# Side-chain swaps in a minibinder against peptide deformylase

A loop leucine, next to a proline, was the most distinctive residue of this site on peptide deformylase from Mycoplasmatota: four aromatic side chains of a 91-residue minibinder gathered around it. All structures and outcomes described here came from model predictions, and none was measured in an experiment.

Target sequence: MTFQPTKTWLVFDDNALINKPTEAVNFPIDEQIETCIKKMIAYVDASYDGKAQEYDIIPGIGIAANQIGYWKQLFYIHLNDLNKEKKCLLINPKIIDQSENKAFLESGEGCLSVKKQHKGYVIRSEWITIKGYDWFEKKEITIKATGLFGMCLQHEFDHLQGRFFYQRINPLNPWFKKPEWKVINPTLKTSNG

Starting binder: MSPKIRAAGEKLVRLVERRLARKPAQQLSEFLKMLRTWLANDESAATIREFLGDLQFSPEHLAKFAEEFPADREMAEGFAEFRQAIDEALQ

Structure prediction before any mutation:
């Protein structure tokens, strides 16, 4: 069944359940989880395909299951990072390694589940290694990621722990940074023409 | 959490509340909510430390903040005391 995405699926950060850790998905995957997967794909791919306005949805490059009311450990990401398509739907993801050095998106971050703008640098690991069962490859995979994709993976993983991006902004100086931290600017493109 | 962490955390709540009453600050308000949750749930030192590590509070940062914003020196010292109490519990 093909789902038409709608902004009414979204759960916001004032809801008690989205602020709590989620539960692991039991295998074999049941109909509830398949419905969750289809909704996540429909929502993000509508944005990826430039159809967010057509469906009157807030565009997004990733979504966690609890953001659409499924309190389970899975998320979907579909984005372009420096002109390379990145796509994964990880079930029961686990971060198994991370850098000591930090990174942040120059533009800050936003979230489908957060209506209020939060200004500041969202400080994350420069790179992570994350593993989980990938819905598309139908097996456990391991991803080492940096850049926009690495930041998005950490953002979605946080949702599964009941954490939001603004909790990683320095409360005393929202624009605090160290010179050795990596600045990520997703609007930079290399010219191929 | 240890009694020292709780005492430092409760003091920090009061300092942050007083600072926010003087002038709103969005991210400080979000931290206050999180701090109150930790106190209400008797959160473990290990869990708090993991989160504080991501916030990058260092003696250097806190000292520079207090120098730049002298009216907030007492609050900055409260942050330092709270971090120290967490660190001591995990030695």
């Amino acid at each position: 069944m093909t789902f038409q995405p709608t902004k009414t699926w979204l759960v916001f950060d004032d809801n008690a359940l989205i602020n709590k850790p989620t539960e692991a998905v039991n295998f074999p995957i049941d109909e509830q989880i398949e419905t969750c997967i289809k909704k996540m794909i429909a929502y993000v791919d509508a944005s990826y395909d430039g159809k967010a306005q057509e469906y009157d949805i807030i565009p997004g490059i990733g979504i966690a299951a609890n953001q659409i009311g499924y309190w389970k450990q899975l998320f979907y990401i579909h984005l372009n990072d420096l002109n390379k398509e990145k796509k994964c739907l990880l079930i029961n993801p686990k971060i198994i390694d991370q850098s000591e050095n930090k990174a942040f998106l120059e533009s800050g971050e936003g979230c489908l589940s957060v209506k209020k703008q939060h200004k500041g640098y969202v400080i994350r690991s420069e790179w992570i290694t994350i593993k989980g069962y990938d819905w598309f490859e139908k097996k456990e995979i391991t991803i080492k990621a940096t850049g926009l994709f690495g930041m998005c993976l950490q953002h979605e993983f946080d949702h599964l722990q009941g954490r939001f991006f603004y909790q990683r902004i320095n409360p005393l100086n929202p624009w605090f940074k160290k010179p050795e931290w990596k600045v990520i600017n997703p609007t930079l493109k290399t010219s191929n023409g | 959490m240890s009694p020292k962490i709780r005492a430092a955390g409760e003091k920090l709540v009061r300092l942050v509340e007083r600072r926010l009453a003087r002038k709103p600050a969005q991210q400080l308000s979000e931290f206050l909510k999180m701090l109150r949750t930790w106190l209400a749930n008797d959160e473990s030192a290990a869990t708090i430390r993991e989160f504080l590590g991501d916030l990058q509070f260092s003696p250097e940062h806190l000292a520079k903040f207090a120098e730049e914003f002298p009216a907030d020196r007492e609050m900055a010292e409260g942050f330092a005391e709270f971090r120290q109490a967490i660190d001591e519990a995990l030695q």

That leucine, target Leu172, met binder Phe57, His61, Phe65 and Phe79, while binder Phe31, Leu55 and Phe57 covered target Pro171. The binder's second helix reached target His118 and Tyr166, and its third faced Arg163 and Arg168. Each variant below carried swaps in the binder and was compared with the incumbent, the best design up to that point.

## 1. p.Gln26Asn/p.His61Arg

Predicted affinity fell with p.Gln26Asn/p.His61Arg. Binder Gln26, in helix 2, had hydrogen-bonded to target His118 and the Gln117 backbone, whereas the shorter asparagine only rested against Lys116. In helix 4, Arg61 kept the histidine's contact with target Phe176 but lost Leu172. The cost could not be assigned to either swap, and both were dropped.

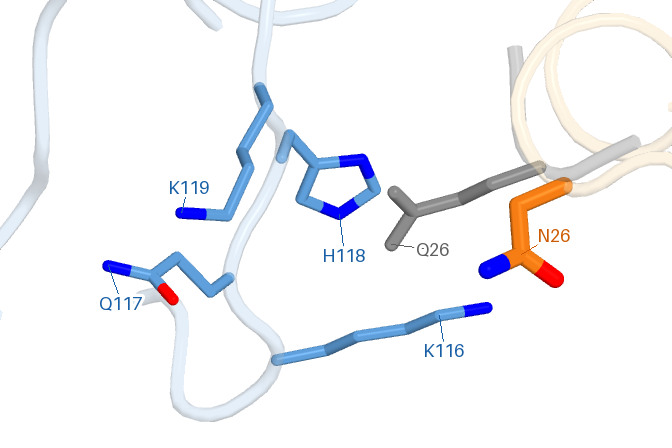
The p.Gln26Asn swap, with the old side chain gray, the new one orange, and target Lys116, Gln117, His118 and Lys119 blue. These views use one predicted model apiece and draw its polar contacts as dashes; the text goes by what most predictions agree on, which may be fewer bonds.

## 2. p.Phe51Asp/p.His61Thr

The pair p.Phe51Asp/p.His61Thr was predicted to be damaging. In helix 3, binder Phe51 had lain against target Arg163 and Gln167, and aspartate replaced this packing with a salt bridge to Arg163. Binder Thr61 still touched target Phe176, but positions 61 and 57 both lost Leu172. The new charge pair may not have repaid the lost packing.

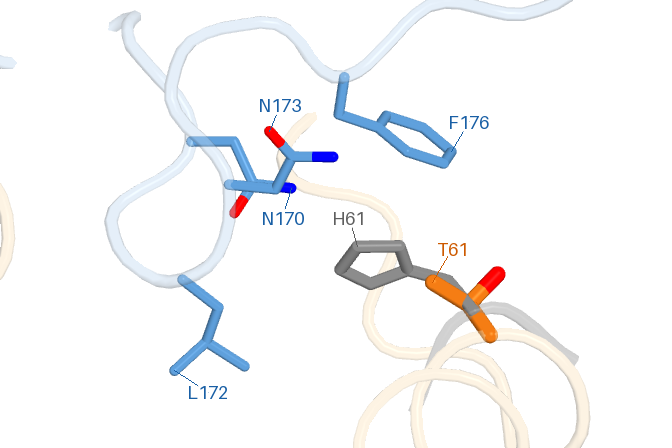
The p.His61Thr swap beside target Asn170, Leu172, Asn173 and Phe176.

## 3. p.Glu30Val/p.His61Val

With p.Glu30Val/p.His61Val, predicted affinity rose, and this variant became the incumbent. Binder Val30 kept target Tyr166 and gave up His118, while Val61 kept Phe176 and gave up Leu172. Binder Gln27 also gained contact with target Pro171. Small nonpolar groups plausibly suited the two aromatic partners, although neither valine was tested alone.

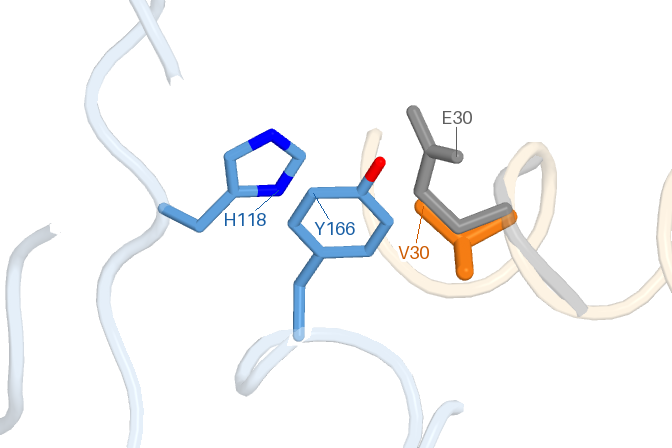
The p.Glu30Val swap with target His118 and Tyr166.

## 4. p.Leu28His/p.Val30Glu

The variant p.Leu28His/p.Val30Glu scored far below the incumbent. Binder Leu28 had grazed target Pro171 and Leu172, and Val30 had touched Tyr166, but now the binder could not be placed reliably. Since the starting design had accommodated Glu30, a polar ring at position 28 was a reasonable but unproven suspect.

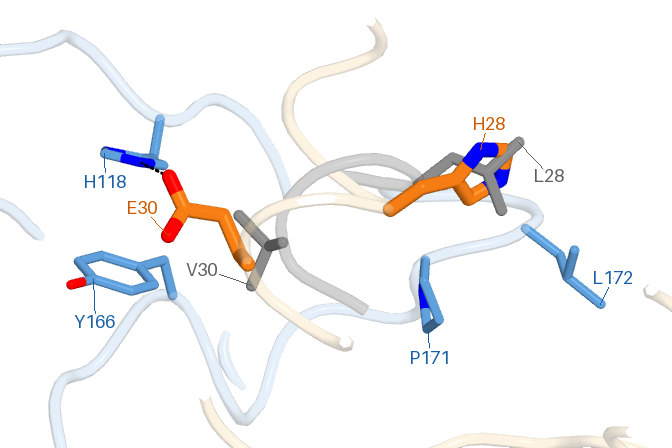
The p.Leu28His/p.Val30Glu swaps near target His118, Tyr166, Pro171 and Leu172.

## 5. p.Leu55Glu

The predicted effect of p.Leu55Glu was negative. Binder Leu55 had nestled against target Arg168 and Pro171, with its backbone hydrogen-bonded to Asn170. Glutamate touched target Trp181 instead, and neighbouring binder Asp54 lost its salt bridges to Arg163 and Arg168. A carboxylate is costly to shield from water, which may explain why this region rearranged.

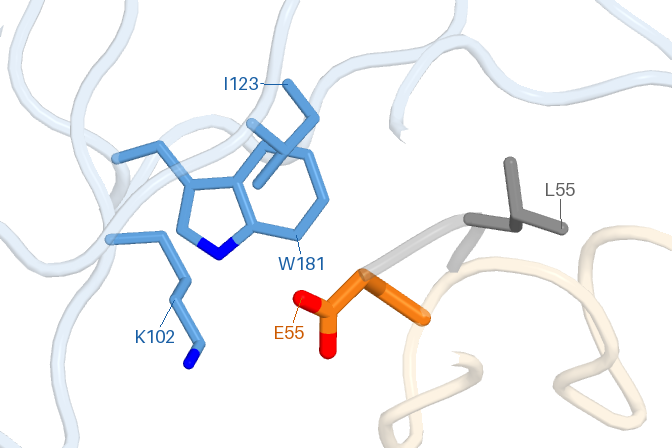
The p.Leu55Glu swap, with the old binder laid onto the new pose, near target Lys102, Ile123 and Trp181.

## 6. p.Gln26Asp/p.Phe31Asp

Predicted affinity decreased sharply with p.Gln26Asp/p.Phe31Asp. Binder Gln26 had contacted target Gln117 and His118, and Phe31 had covered Pro171, but the variant yielded no trustworthy arrangement of the two proteins. Aromatic rings pack well against proline, so putting a charge there was a plausible cause, though the two swaps were not separated.

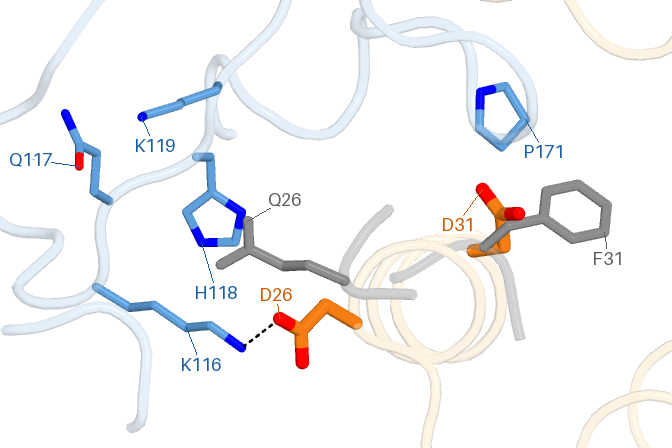
The p.Gln26Asp/p.Phe31Asp swaps with target Lys116 through Lys119 and Pro171.

## 7. p.Gln27Ser/p.Lys33Pro

Together, p.Gln27Ser/p.Lys33Pro were predicted to be severely damaging. Binder Gln27 had hydrogen-bonded to target His118 and the Tyr166 backbone while touching Ile169, Pro171 and Pro174. Serine reached only Pro171, through packing and a bond to its backbone. Binder position 33 had no lasting target contact before or after, but proline can disrupt a helix. Lost reach, a strained helix 2, or both could have been responsible.

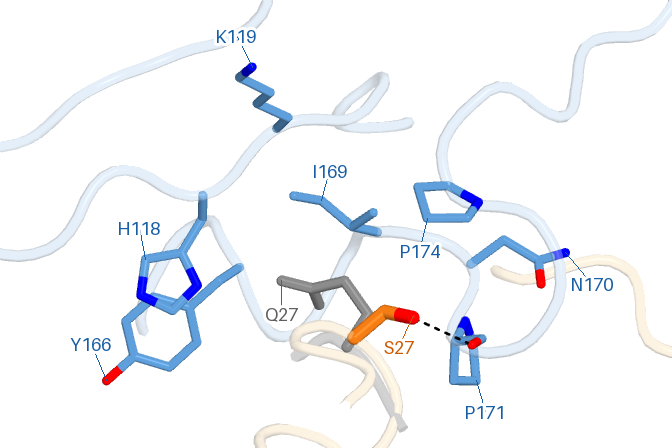
The p.Gln27Ser swap among target residues including His118, Tyr166, Ile169, Pro171 and Pro174.

## 8. p.Ala76Ile/p.Ile86Val

The variant p.Ala76Ile/p.Ile86Val scored above the incumbent and replaced it. In helix 5, binder Ala76 had made no consistent contact, whereas the larger isoleucine reached target Leu172. Binder Phe65 also gained target Asn170, Asn173 and Phe176, while position 86 stayed out of the interface. Fuller enclosure of the target leucine was a likely benefit, but Val86 may have contributed indirectly.

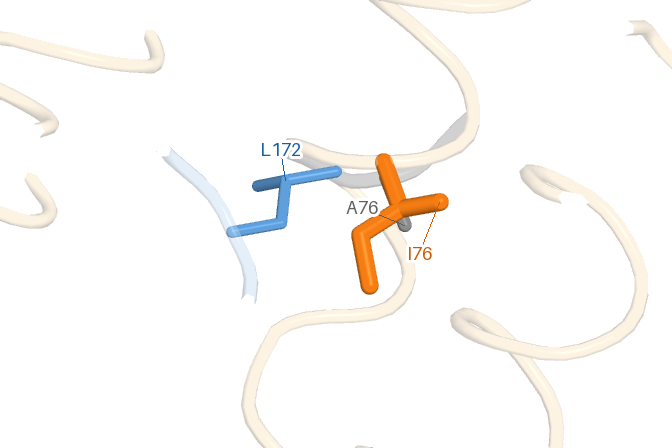
The p.Ala76Ile swap beside target Leu172.

## 9. p.Gln26Asp/p.Phe51Asp

For p.Gln26Asp/p.Phe51Asp, the predicted effect was negative. Binder Asp26 exchanged contacts with target Gln117 and His118 for a salt bridge to Lys116, and Asp51 paired with Arg163 where phenylalanine had packed. Binder Val30 gained target Gln167, and Phe69 lost Asn173. Aspartate is a poor helix former, which may have outweighed two new salt bridges.

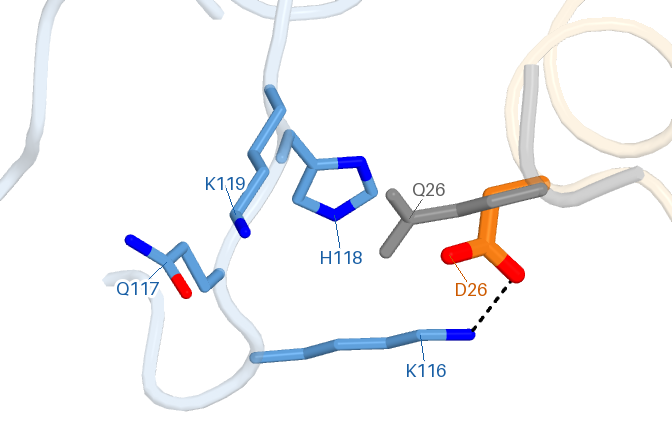
The p.Gln26Asp swap near target Lys116, Gln117, His118 and Lys119.

## 10. p.Phe57Leu

The single swap p.Phe57Leu was predicted to be advantageous and was carried forward. From its binder loop, leucine touched target Pro171 and Leu172, just as phenylalanine had. Adjacent binder Gln56 gained packing against target Ile123 and a backbone hydrogen bond to Asn170, suggesting that the smaller side chain let the loop settle more snugly.

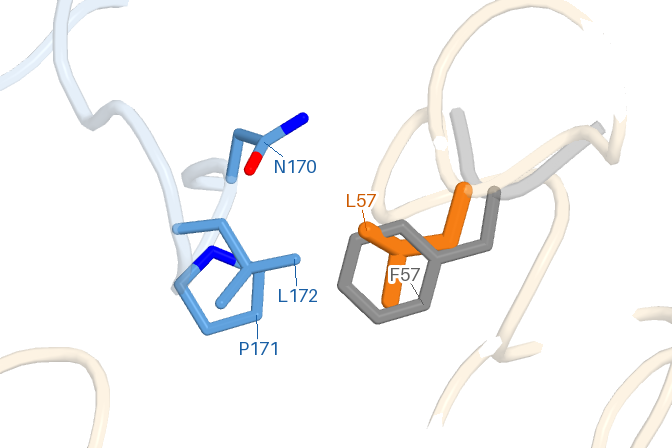
The p.Phe57Leu swap with target Asn170, Pro171 and Leu172.

## 11. p.Phe79Tyr

Predicted affinity decreased with p.Phe79Tyr. Binder Phe79, in helix 5, had leaned on target Leu172, but tyrosine held no stable target contact. Packing against target Arg168 shifted from binder Leu55 to Asp54, and Phe69 lost target Asn173. The added hydroxyl probably fitted poorly in these nonpolar surroundings.

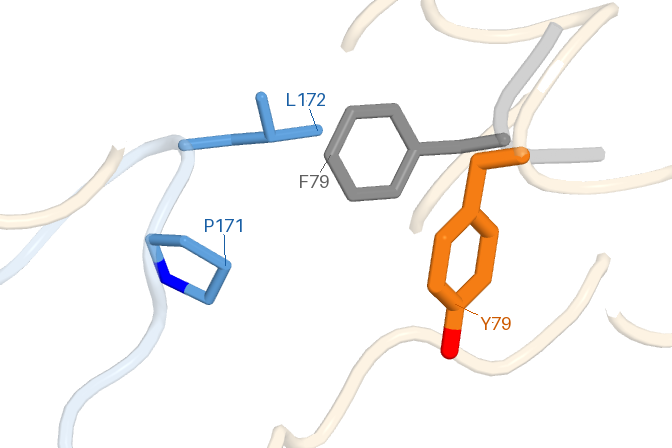
The p.Phe79Tyr swap beside target Pro171 and Leu172.

## 12. p.Leu28Ala

The swap p.Leu28Ala was predicted to be tolerated, and the incumbent stayed. Binder Leu28 had only brushed target Pro171 and Leu172, and alanine kept a faint contact with Pro171. Bulk at this helix 2 position apparently added little.

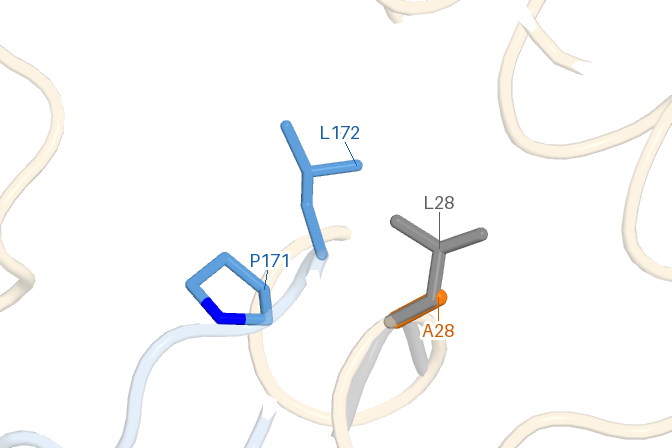
The p.Leu28Ala swap near target Pro171 and Leu172.

## 13. p.Gln56His/p.Phe69Leu

The loop swaps p.Gln56His/p.Phe69Leu scored about level with the incumbent and were not kept. Binder His56 retained target Ile123, Phe176 and Trp181 and added Lys102, but lost the backbone bond to Asn170. Binder Leu69 gave up target Asn173 and just skimmed Leu172. These changes may have been minor or may have cancelled out.

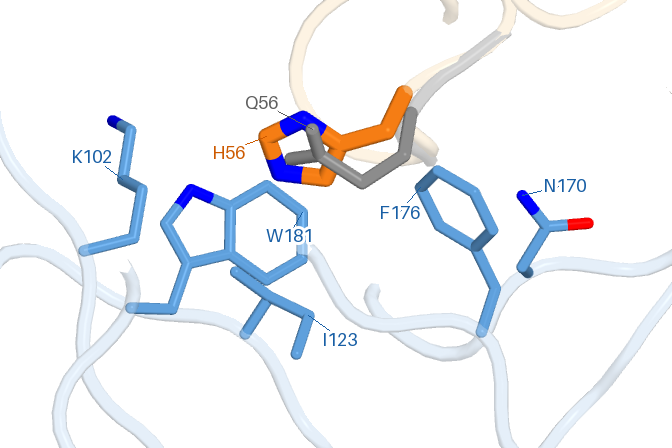
The p.Gln56His swap among target Lys102, Ile123, Asn170, Phe176 and Trp181.

## 14. p.Asp54Gly/p.Leu55Phe

With p.Asp54Gly/p.Leu55Phe, predicted affinity fell steeply. Glycine removed the binder's salt bridges to target Arg163 and Arg168. Binder Phe55 kept target Pro171 and the bond to Asn170 but traded Gln167 and Arg168 for Ile169, while binder Gln56 lost Asn170 and Phe176. Missing charge, a more flexible helix 3 and a bulkier ring could each have contributed.

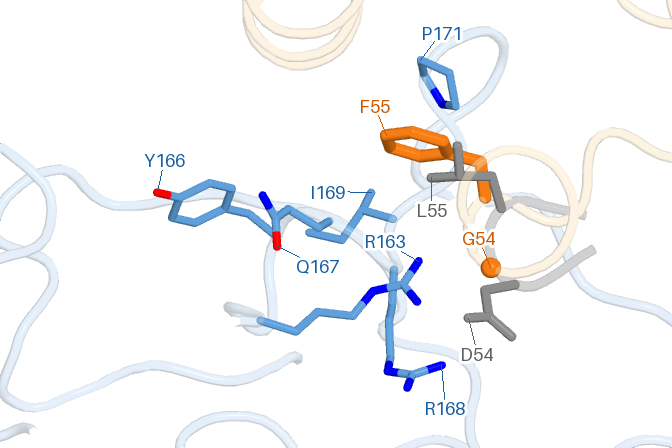
The p.Asp54Gly/p.Leu55Phe swaps with target Arg163, Tyr166 through Ile169, and Pro171.

## 15. p.Leu28Met/p.Phe51Glu

The predicted effect of p.Leu28Met/p.Phe51Glu was neutral, so the incumbent remained. Binder Met28, like leucine, made only glancing contact with target Pro171 and Leu172. Binder Glu51 lay against target Arg163 as phenylalanine had. An aromatic ring thus seemed unnecessary, and glutamate's extra methylene may have preserved packing that aspartate could not.

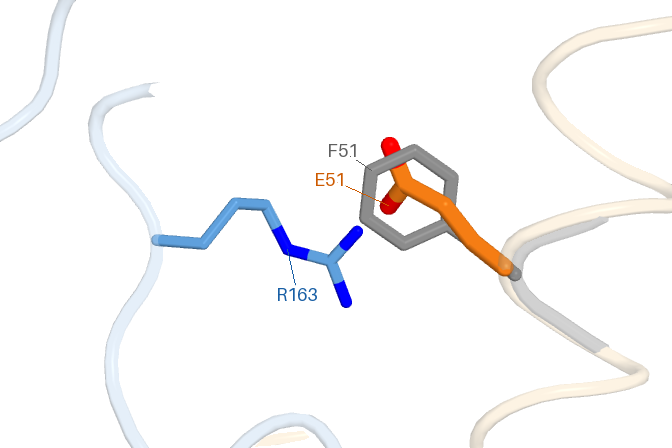
The p.Phe51Glu swap beside target Arg163.

## 16. p.Phe79Met

Predicted affinity hardly moved with p.Phe79Met, which was not adopted. Methionine maintained the contact with target Leu172, although binder Leu57 lost that partner and Phe65 lost Asn173. Set beside the tyrosine result, this suggested that position 79 needed nonpolar character more than a ring.

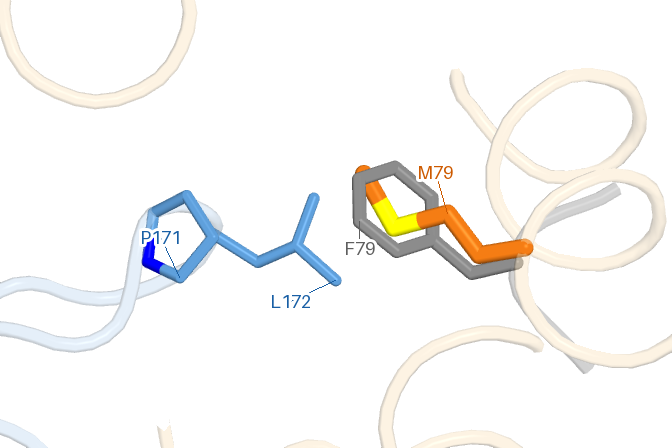
The p.Phe79Met swap with target Pro171 and Leu172.

## 17. p.Phe69Leu/p.Met75Val

The pair p.Phe69Leu/p.Met75Val was predicted to be tolerated, without displacing the incumbent. Binder Leu69 lost target Asn173 and lay at the fringe of Leu172, as did position 75 with either side chain. Binder Phe79 gained target Pro171, while Leu57 lost Leu172. Both swapped positions seemed peripheral enough to accept smaller nonpolar residues.

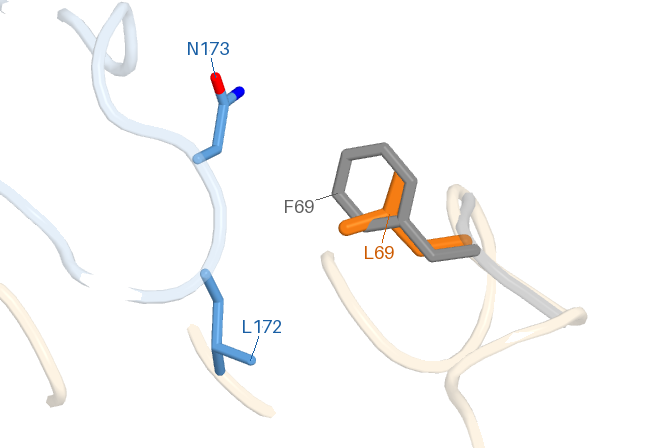
The p.Phe69Leu swap near target Leu172 and Asn173.

## 18. p.Gln26Pro

The variant p.Gln26Pro scored about the same as the incumbent, which was retained. Proline gave up the hydrogen bond to the target's Gln117 backbone and the packing against His118, with no lasting replacement. Those contacts therefore appeared dispensable, and their loss alone was a poor explanation for earlier setbacks involving binder position 26.

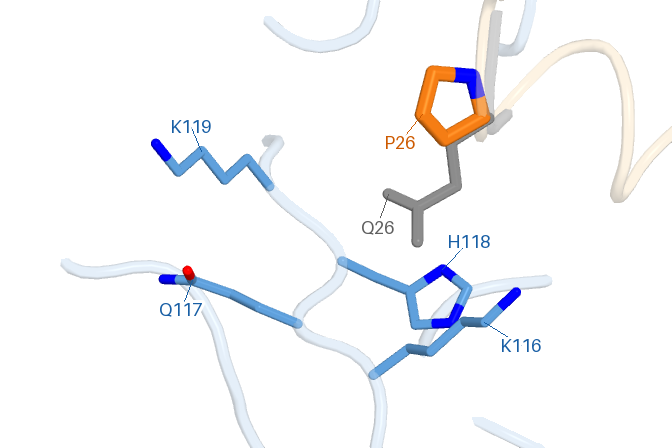
The p.Gln26Pro swap beside target Lys116, Gln117, His118 and Lys119.

## The resulting design and what the predictions favored

The best design was variant 10, which carried p.Glu30Val/p.Phe57Leu/p.His61Val/p.Ala76Ile/p.Ile86Val. Its predicted affinity was far above that of the start, and its interface was modelled with confidence.

Final binder: MSPKIRAAGEKLVRLVERRLARKPAQQLSVFLKMLRTWLANDESAATIREFLGDLQLSPEVLAKFAEEFPADREMIEGFAEFRQAVDEALQ

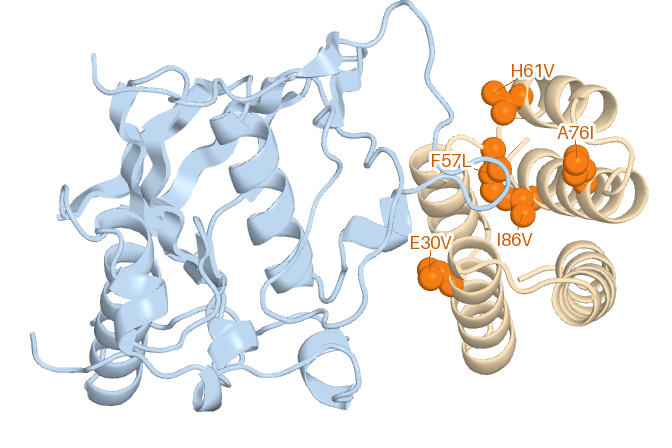
The whole final complex, with the target pale blue, the binder pale orange and the side chains that differ from the start as orange spheres.

Above all, the predictions favored a nonpolar cup around target Pro171 and Leu172, built from binder Phe31, Leu55, Leu57, Phe65, Ile76 and Phe79. Fit seemed to matter more than size: leucine outscored phenylalanine at 57, and methionine matched it at 79. Valines at 30 and 61, facing target Tyr166 and Phe176, were favored as a pair.

Among polar contacts, the predictions favored keeping binder Gln27, long enough to bridge target His118 and Tyr166, and acidic Asp54, paired with target Arg163 and Arg168, though the evidence for both came from double swaps. Binder positions 26, 28, 51, 56, 69 and 75 each accepted at least one alternative.

The predictions disfavored a negative charge at binder position 55 and a tyrosine hydroxyl at 79. Less certainly, since these came with other swaps, they argued against histidine at 28, aspartate at 26, 31 or 51, proline at 33 and glycine at 54. New salt bridges made at the expense of existing packing brought no predicted gain.